# Substitutions in a nanobody against an ADP-ribosyl cyclase

The target is ADP-ribosyl cyclase/cyclic ADP-ribose hydrolase from Myrtoideae.

Target sequence: MEHLEGKSLPHGGESSSSSRRDYEVFLNFRGPDTRLTITDSLYGAMIRAGICVFKDDEELRVGEEIGGELLRAISNSKIYIPIFSKDYASSKWCLRELAYMVECRKRGEKVILPIFYGVDASDLKLKTGLYGKALRKHKRQSGEETAKQWEEALREVARIKGWNLTDHG

Starting nanobody, numbered sequentially: QVQLVESGGGLVQAGGSLRLSCAASGILSRMAVLAWYRQDPGKQRALVARILVEVIISYDDSVKGRFTISRDNAKNTVHLQMNSLKPEDTAVYYCNALDLGSIKQYWGQGTQVTVSS

This is the structural model for those sequences.
Amino acid sequence: MEHLEGKSLPHGGESSSSSRRDYEVFLNFRGPDTRLTITDSLYGAMIRAGICVFKDDEELRVGEEIGGELLRAISNSKIYIPIFSKDYASSKWCLRELAYMVECRKRGEKVILPIFYGVDASDLKLKTGLYGKALRKHKRQSGEETAKQWEEALREVARIKGWNLTDHG
Amino acid sequence: QVQLVESGGGLVQAGGSLRLSCAASGILSRMAVLAWYRQDPGKQRALVARILVEVIISYDDSVKGRFTISRDNAKNTVHLQMNSLKPEDTAVYYCNALDLGSIKQYWGQGTQVTVSS
């Protein structure tokens, strides 16, 4: 009953970029803060420029663990774009991904290009209190070692020259 | 706002070389993408060469080994060195930039490259 004639597939000489799963850019963002304002616009602009971009929307995930497919997407991408928003640090998913991106950068030729959307580097360095409440909650819920790892990842990225996005209007 | 102005196009014999330049009125070092596109009559613009954040340089297969994209942040320019030119390289070439800070693409007016046999 299967019509899988494996030799009739149109290869065209090359796989499409989506079928190769070799992403150039990994986007890390908090959907509720950014999807309908900045993230979808940025994604669209990059796609129109022919960039292979992985957009991981945390709201579409099931379960709490970063799956093997997500870890491979991060480790295979050469460019990481975390988009920091006012409630970014409330998302354990964003922080887990960020920590892994920082780890991968230490081990290889990766570049982190932070985008500060309505926040700045001092917020990531925990000097302003913006992220403080969320990180204290994570410390209680996920333990001191995990929270320390996430705080260090934020500080590491805060030292990287990035882009400031202004709100519309 | 960023304005892009191409120069360096013209008529050249097959086997020759041209160097296209693109001068910007804004800061090119902040652009996530710097690229050259070509356009043939009646067709969409096609990517020729691209610099993605100084990390990934990509070329269309037809120009690999012959063309080199580079940028000069001090002069705020991007270049396309075109060597071993062929008649099929004849097209209008456009400079392109993508600014992540404003999420805006910028295009130059184009410069004609004509390669005669």
């Amino acid at each position: 009953m299967e019509h899988l004639e494996g030799k009739s597939l149109p290869h065209g000489g090359e796989s499409s970029s989506s079928s190769r799963r070799d992403y150039e850019v990994f986007l890390n963002f908090r959907g509720p803060d950014t999807r309908l304002t900045i993230t979808d616009s940025l994604y669209g602009a990059m796609i129109r420029a022919g960039i292979c971009v992985f957009k991981d929307d945390e709201e579409l995930r099931v379960g709490e663990e970063i799956g093997g497919e997500l870890l491979r997407a991060i480790s295979n991408s050469k460019i990481y774009i975390p988009i920091f928003s006012k409630d970014y640090a409330s998302s354990k998913w964003c922080l887990r991904e960020l920590a892994y991106m920082v780890e991968c950068r230490k081990r290889g030729e990766k570049v982190i290009l932070p985008i500060f959307y309505g926040v700045d580097a001092s917020d990531l360095k925990l000097k302003t209190g913006l992220y403080g409440k969320a990180l204290r909650k994570h410390k209680r819920q996920s333990g001191e070692e995990t929270a320390k790892q996430w705080e260090e990842a934020l500080r590491e990225v805060a030292r990287i020259k990035g882009w400031n996005l202004t709100d519309h209007g | 706002q960023v304005q892009l102005v191409e120069s360096g196009g013209g008529l050249v014999q097959a086997g020759g070389s041209l160097r296209l330049s693109c001068a910007a009125s804004g800061i090119l070092s902040r652009m996530a993408v710097l690229a050259w596109y070509r356009q043939d009559p009646g067709k969409q613009r096609a990517l020729v060469a691209r610099i993605l954040v100084e990390v990934i340089i990509s070329y269309d297969d037809s120009v690999k080994g012959r063309f080199t994209i580079s940028r000069d942040n001090a002069k705020n320019t991007v270049h396309l060195q075109m060597n071993s030119l062929k008649p099929e390289d004849t097209a209008v070439y456009y400079c392109n930039a993508l600014d992540l800070g404003s999420i805006k693409q910028y295009w130059g007016q184009g410069t004609q490259v004509t390669v005669s046999s």

Every structure and binding effect here is predicted; none is measured.

## R30S + A32F + V53N + S102L

Q: Does R30S + A32F + V53N + S102L hurt or help binding?

A: It is predicted to help, and becomes the best design so far. In the binder's CDR1, Ala32 has no steady contact, whereas Phe32 reaches target Met46, Ile51, Ile79, Ile81 and Leu113. Covering this nonpolar patch plausibly outweighs the lost backbone hydrogen bond from binder position 30 to target Trp163, though no substitution is tested alone.

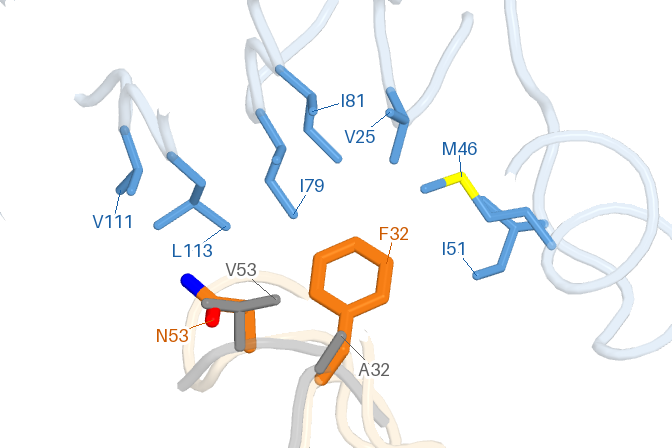
A32F and V53N near target Met46, Ile51, Ile79 and Leu113, with old side chains gray, new ones orange and target residues blue. Each close-up shows one of several predicted models, with close polar atoms joined by dashes; a bond that most other predictions lack is treated as absent in the text.

## S30N + F32D + N53Q + I56Y

Q: So if I introduce S30N + F32D + N53Q + I56Y, does binding go down?

A: Yes, predicted binding drops sharply. No reliable pose emerges, but a likely liability is binder Asp32, which offers a charge to the greasy patch that Phe32 covers.

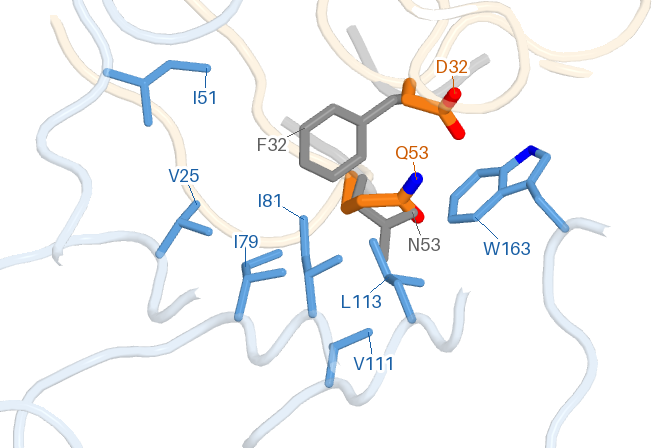
F32D and N53Q with target Ile51, Ile79, Ile81 and Leu113.

## S30F + R50Y + V55L + I56T

Q: Is S30F + R50Y + V55L + I56T a gain, a loss or neutral?

A: A large predicted loss, again without a trustworthy pose. In the binder's CDR2, Arg50 makes a salt bridge to target Glu24 and hydrogen bonds to the backbone of Ala49 and Gly50. Tyrosine lacks that charge, which may contribute.

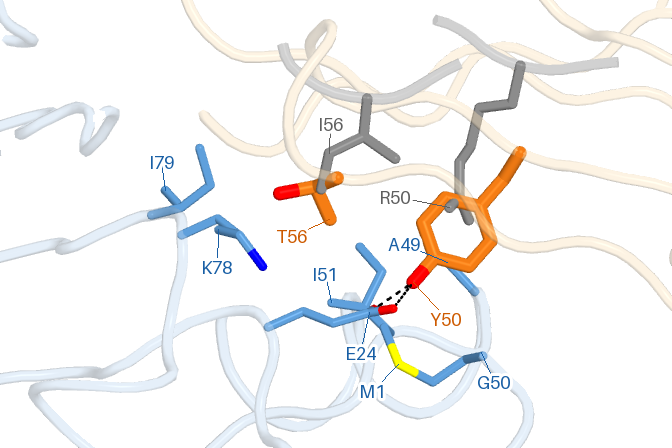
R50Y and I56T with target Glu24, Gly50 and Lys78.

## S30R + F32A + L52P + N53I

Q: Should S30R + F32A + L52P + N53I go into affinity maturation?

A: No; it seems to undermine predicted binding badly. The binder shifts, and its Ala32 touches only target Trp163, abandoning the nonpolar patch. Binder Pro52 keeps target Ile79 but loses Leu52's contacts with Glu24 and Ile51.

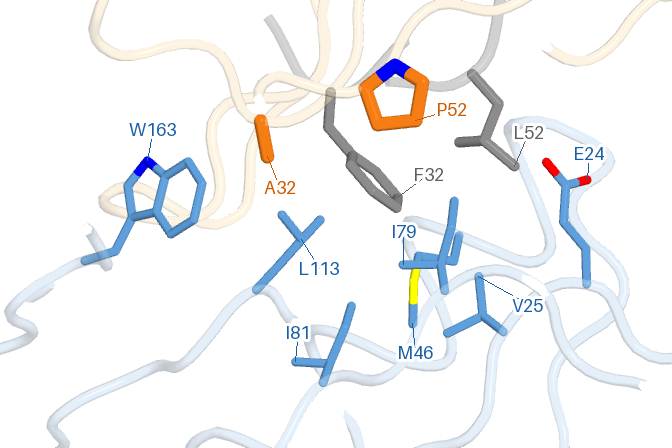
F32A and L52P with target Glu24, Met46, Ile79 and Trp163.

## S30T + F32L + L52Y + I56S

Q: Does S30T + F32L + L52Y + I56S help or hurt?

A: Neither; predicted binding is about the same, and the mutant is not kept. Binder Leu32 covers less than phenylalanine, meeting target Ile81 and Trp163, and Ser56 gives up target Glu24 and Lys78. Binder Tyr52 may compensate by hydrogen bonding to target Glu24 and reaching Val25.

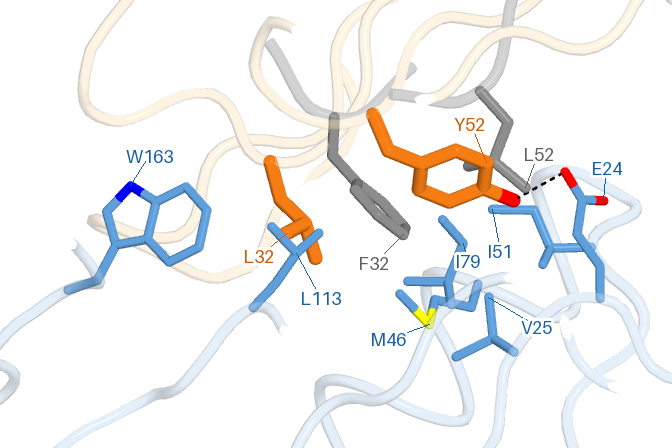
F32L and L52Y with target Glu24, Val25, Ile51 and Trp163.

## L28I + E54D + G101S + Q105H

Q: If I introduce L28I + E54D + G101S + Q105H, does binding fall?

A: No, predicted binding goes up, making this the best design so far. In the binder's CDR3, Gln105 only grazes target Arg48, whereas His105 rests against Ala45 and Ala49 and hydrogen bonds to the Ala45 backbone. Binder framework Tyr37 also gains a hydrogen bond to the target's Arg48 backbone. The other three substitutions make little or no contact, so a closer fit along this helix is the likeliest explanation.

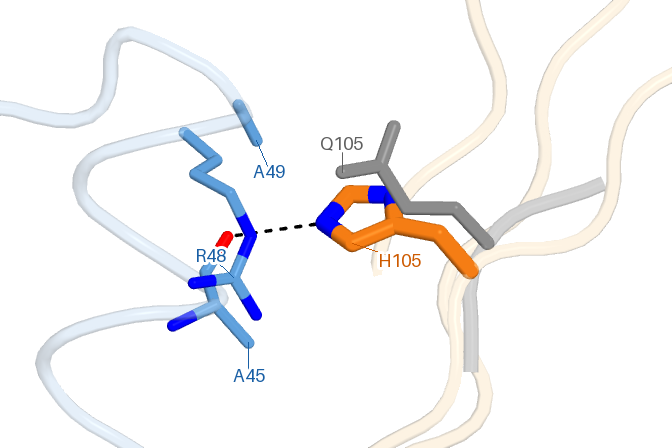
Q105H with target Ala45, Arg48 and Ala49.

## F32H + L100Y + S101M + I103L

Q: How would you label F32H + L100Y + S101M + I103L: gain, loss or neutral?

A: A large predicted loss. The more polar binder His32 retains only target Trp163, and binder Leu103 misses target Ile38 and Leu165, which Ile103 reaches. New contacts from binder Tyr100 to target Ile81 and binder Met101 to target Ile115 apparently cannot compensate.

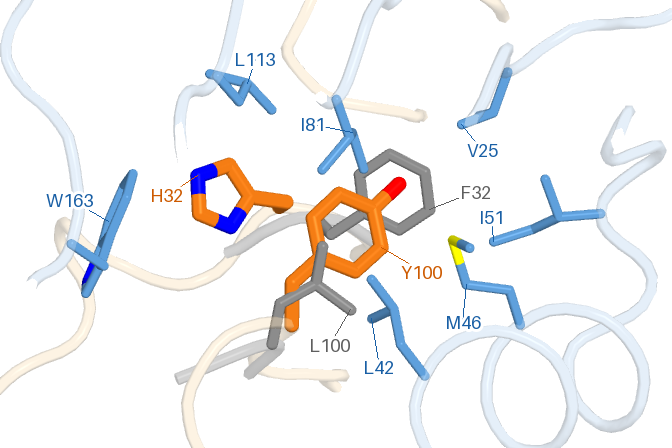
L100Y and F32H with target Leu42, Met46, Ile81 and Trp163, the previous binder superposed.

## S30F + L52K + S101K + L102F

Q: Does S30F + L52K + S101K + L102F belong in the maturation round?

A: No; predicted binding is far weaker. The binder adopts a different pose, with none of the four new residues in steady contact. One possible cause is binder Lys52, which brings a charge where leucine lies against target Ile51 and Ile79.

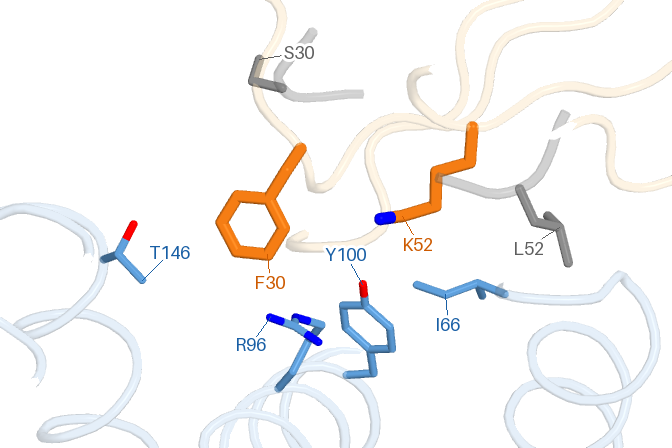
L52K and S30F with target Ile66, Arg96, Tyr100 and Thr146, the previous binder superposed.

## S30G + F32L + I56L + I103H

Q: Will S30G + F32L + I56L + I103H hurt or help?

A: It hurts predicted binding greatly. Binder Leu32 holds only target Met46, this time without Tyr52 alongside. Binder His103 gains a hydrogen bond to target Ser41 but loses Leu165. One added polar contact seems a poor trade for so much nonpolar packing.

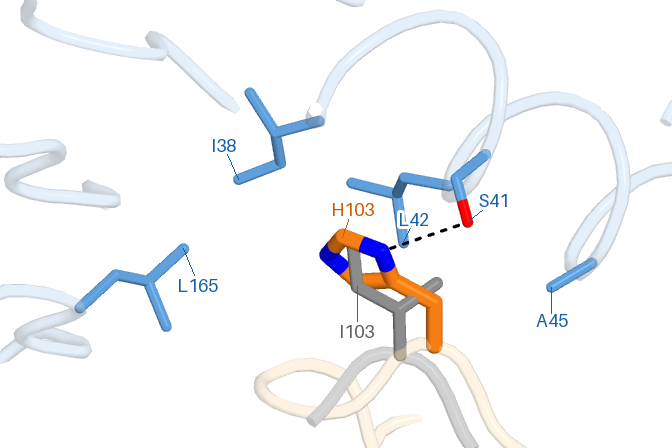
I103H with target Ile38, Ser41, Leu42 and Leu165.

## V33T + L98T + L100F + I103L

Q: Suppose I introduce V33T + L98T + L100F + I103L; does binding go down?

A: Yes, steeply in the prediction. Binder Thr33 and Thr98 let go of target Ala49 and Ala45. In a shifted pose, binder Phe100 takes up target Met46 and Ile51 while Phe32 loses them, suggesting that the two rings compete for one surface.

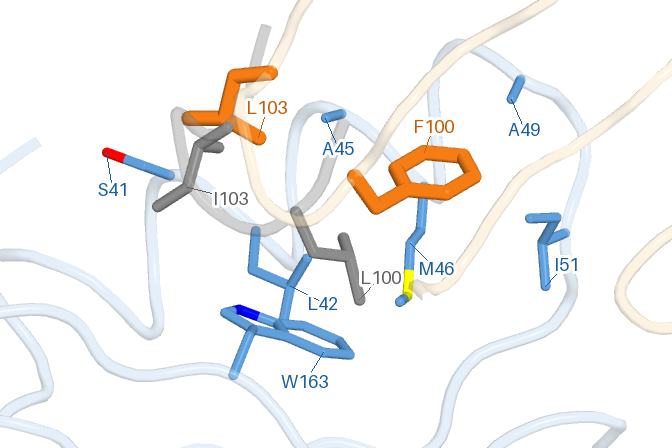
L100F and I103L with target Leu42, Ala45, Met46 and Ile51.

## S30K + L52V + L98S + I103R

Q: Gain, loss or neutral for S30K + L52V + L98S + I103R?

A: A large predicted loss. The pose moves, binder Ser98 leaves target Ala45, and binder Arg103 merely brushes target Ser41. These polar replacements probably suit the largely nonpolar helix face poorly.

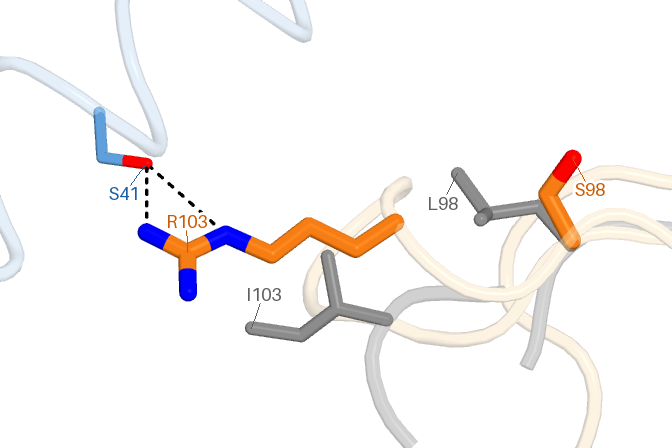
I103R and L98S with target Ser41, the previous binder superposed.

## I56V + L98P + L102Q + I103R

Q: Should I56V + L98P + L102Q + I103R go forward?

A: No; it seems to weaken predicted binding severely. Binder Val56 keeps isoleucine's contacts, but Pro98 and Gln102 make no steady ones. In the shifted pose, binder Arg103 sits near target Arg48, where like charges may repel.

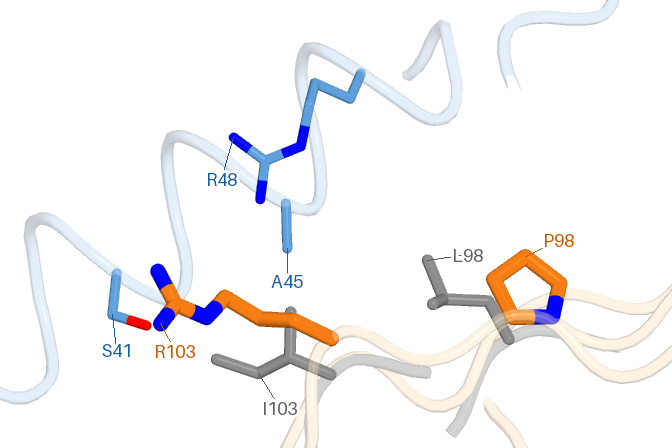
I103R and L98P with target Ser41, Ala45 and Arg48, the previous binder superposed.

## S30W + R50L + L52M + H105T

Q: Is S30W + R50L + L52M + H105T a help or a hindrance?

A: A major hindrance, by prediction. Binder Leu50 cannot form arginine's salt bridge or side-chain hydrogen bonds, and Thr105 loses the target helix. Binder Trp30 reaches target Leu113 and Trp163, but the pose slips and binder Phe32 leaves much of its patch, perhaps for want of those polar anchors.

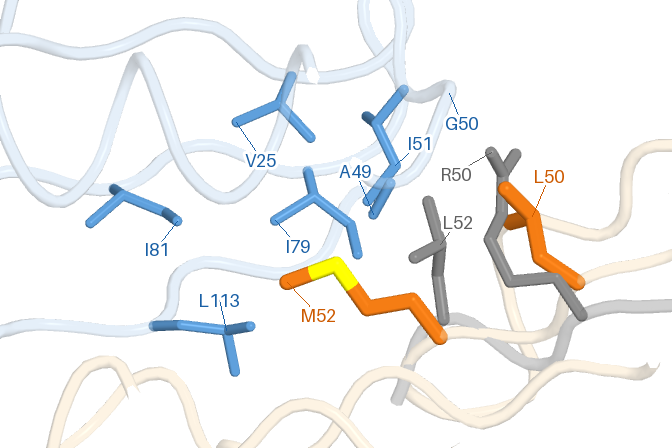
R50L and L52M with target Gly50, Ile51 and Ile79.

## S30A + F32I + I56G + L100R

Q: So with S30A + F32I + I56G + L100R, does binding drop?

A: Yes, predicted binding drops sharply, with no dependable pose to inspect. Binder Arg100 may be at fault, placing a charge where leucine meets target Leu42, Met46 and Trp163, though the ring at binder position 32 goes too.

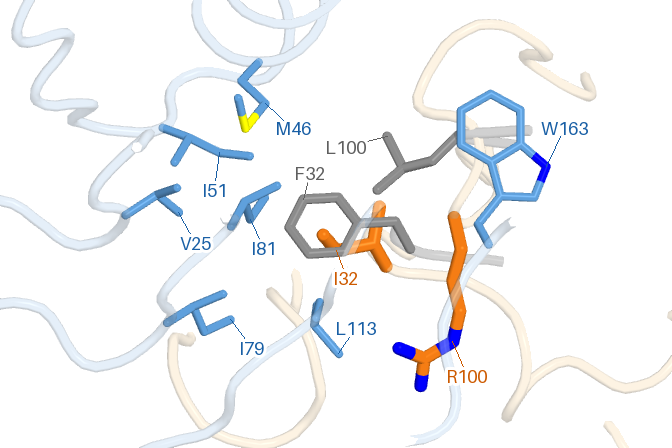
F32I and L100R with target Met46, Ile51, Ile81 and Trp163.

## I56S + D99R + S101M + I103R

Q: Which label fits I56S + D99R + S101M + I103R: gain, loss or neutral?

A: A predicted loss, though milder than the others. Binder Arg103 gives up isoleucine's contacts for target Ala45, and binder Phe32 loses target Met46, Ile51 and Ile79 as the pose shifts. Binder Met101 takes over target Ile38 and Leu165, which may soften the blow.

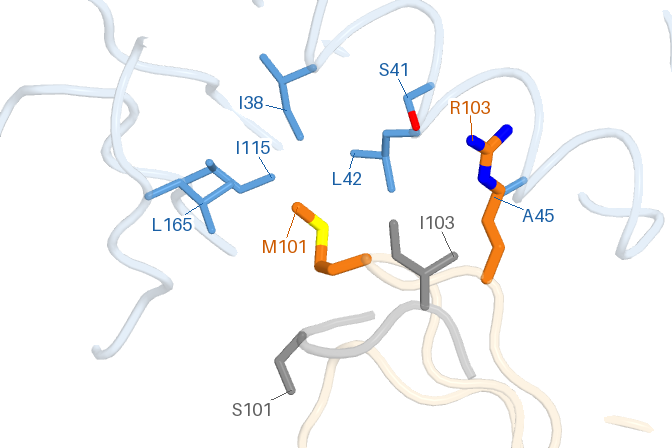
I103R and S101M with target Ile38, Ala45, Ile115 and Leu165, the previous binder superposed.

## I56Y + L98W + L100I + S101H

Q: Should I56Y + L98W + L100I + S101H enter affinity maturation?

A: No; predicted binding is much worse. Binder Trp98 spreads from target Ala45 onto Leu42, Met46 and Ile51, yet binder Phe32, Val33 and Val55 each lose a contact. The large ring may crowd its neighbors, although the contacts alone do not explain so large a fall.

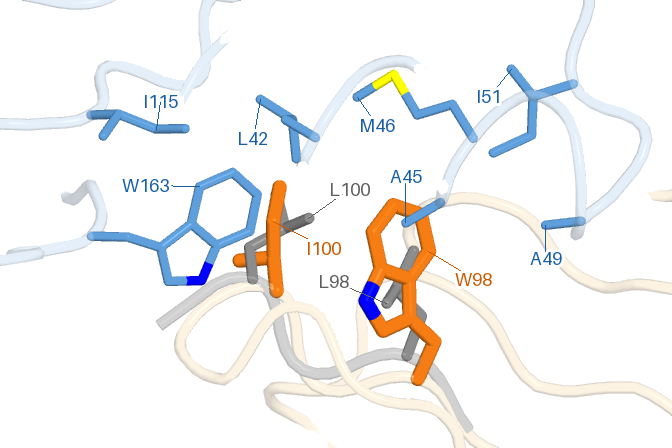
L100I and L98W with target Leu42, Ala45, Met46 and Ile51.

## What the target wants

The best design overall carries L28I + R30S + A32F + V53N + E54D + G101S + S102L + Q105H. Its modelled interface is confident, and it is predicted to bind far better than the start.

Final sequence: QVQLVESGGGLVQAGGSLRLSCAASGIISSMFVLAWYRQDPGKQRALVARILNDVIISYDDSVKGRFTISRDNAKNTVHLQMNSLKPEDTAVYYCNALDLSLIKHYWGQGTQVTVSS

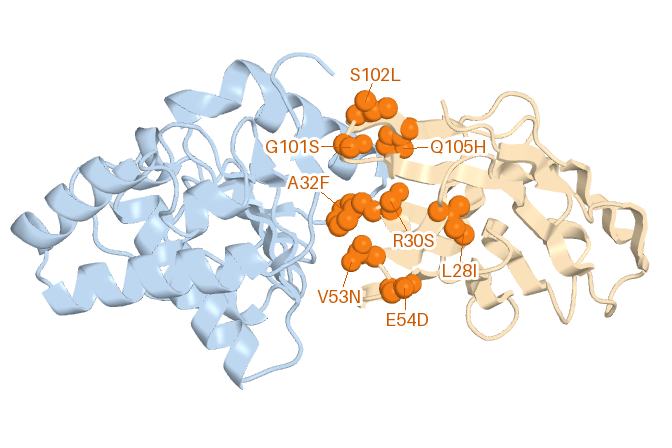
The final complex, target pale blue and binder pale orange, with side chains that differ from the start as orange spheres.

The predictions favor a nonpolar core. Binder Phe32 covers the target patch of Met46, Ile51, Ile79, Ile81, Leu113 and Trp163, with Leu52 and Val55 alongside. Binder Leu98, Leu100 and Ile103 supply medium-sized aliphatic side chains to the target helix bearing Leu42 and Ala45.

At the rim, they favor polar anchors: binder Arg50 paired with target Glu24, and binder Tyr37 and His105 bonded to the target's backbone. Leucine at binder position 32 is tolerated only in the mutant that also has Tyr52.

They disfavor charged or polar side chains at binder positions 32, 98, 100 and 103, bulky rings at 98 and 100, and removal of Arg50. Because substitutions always come in groups, each of these preferences remains an inference.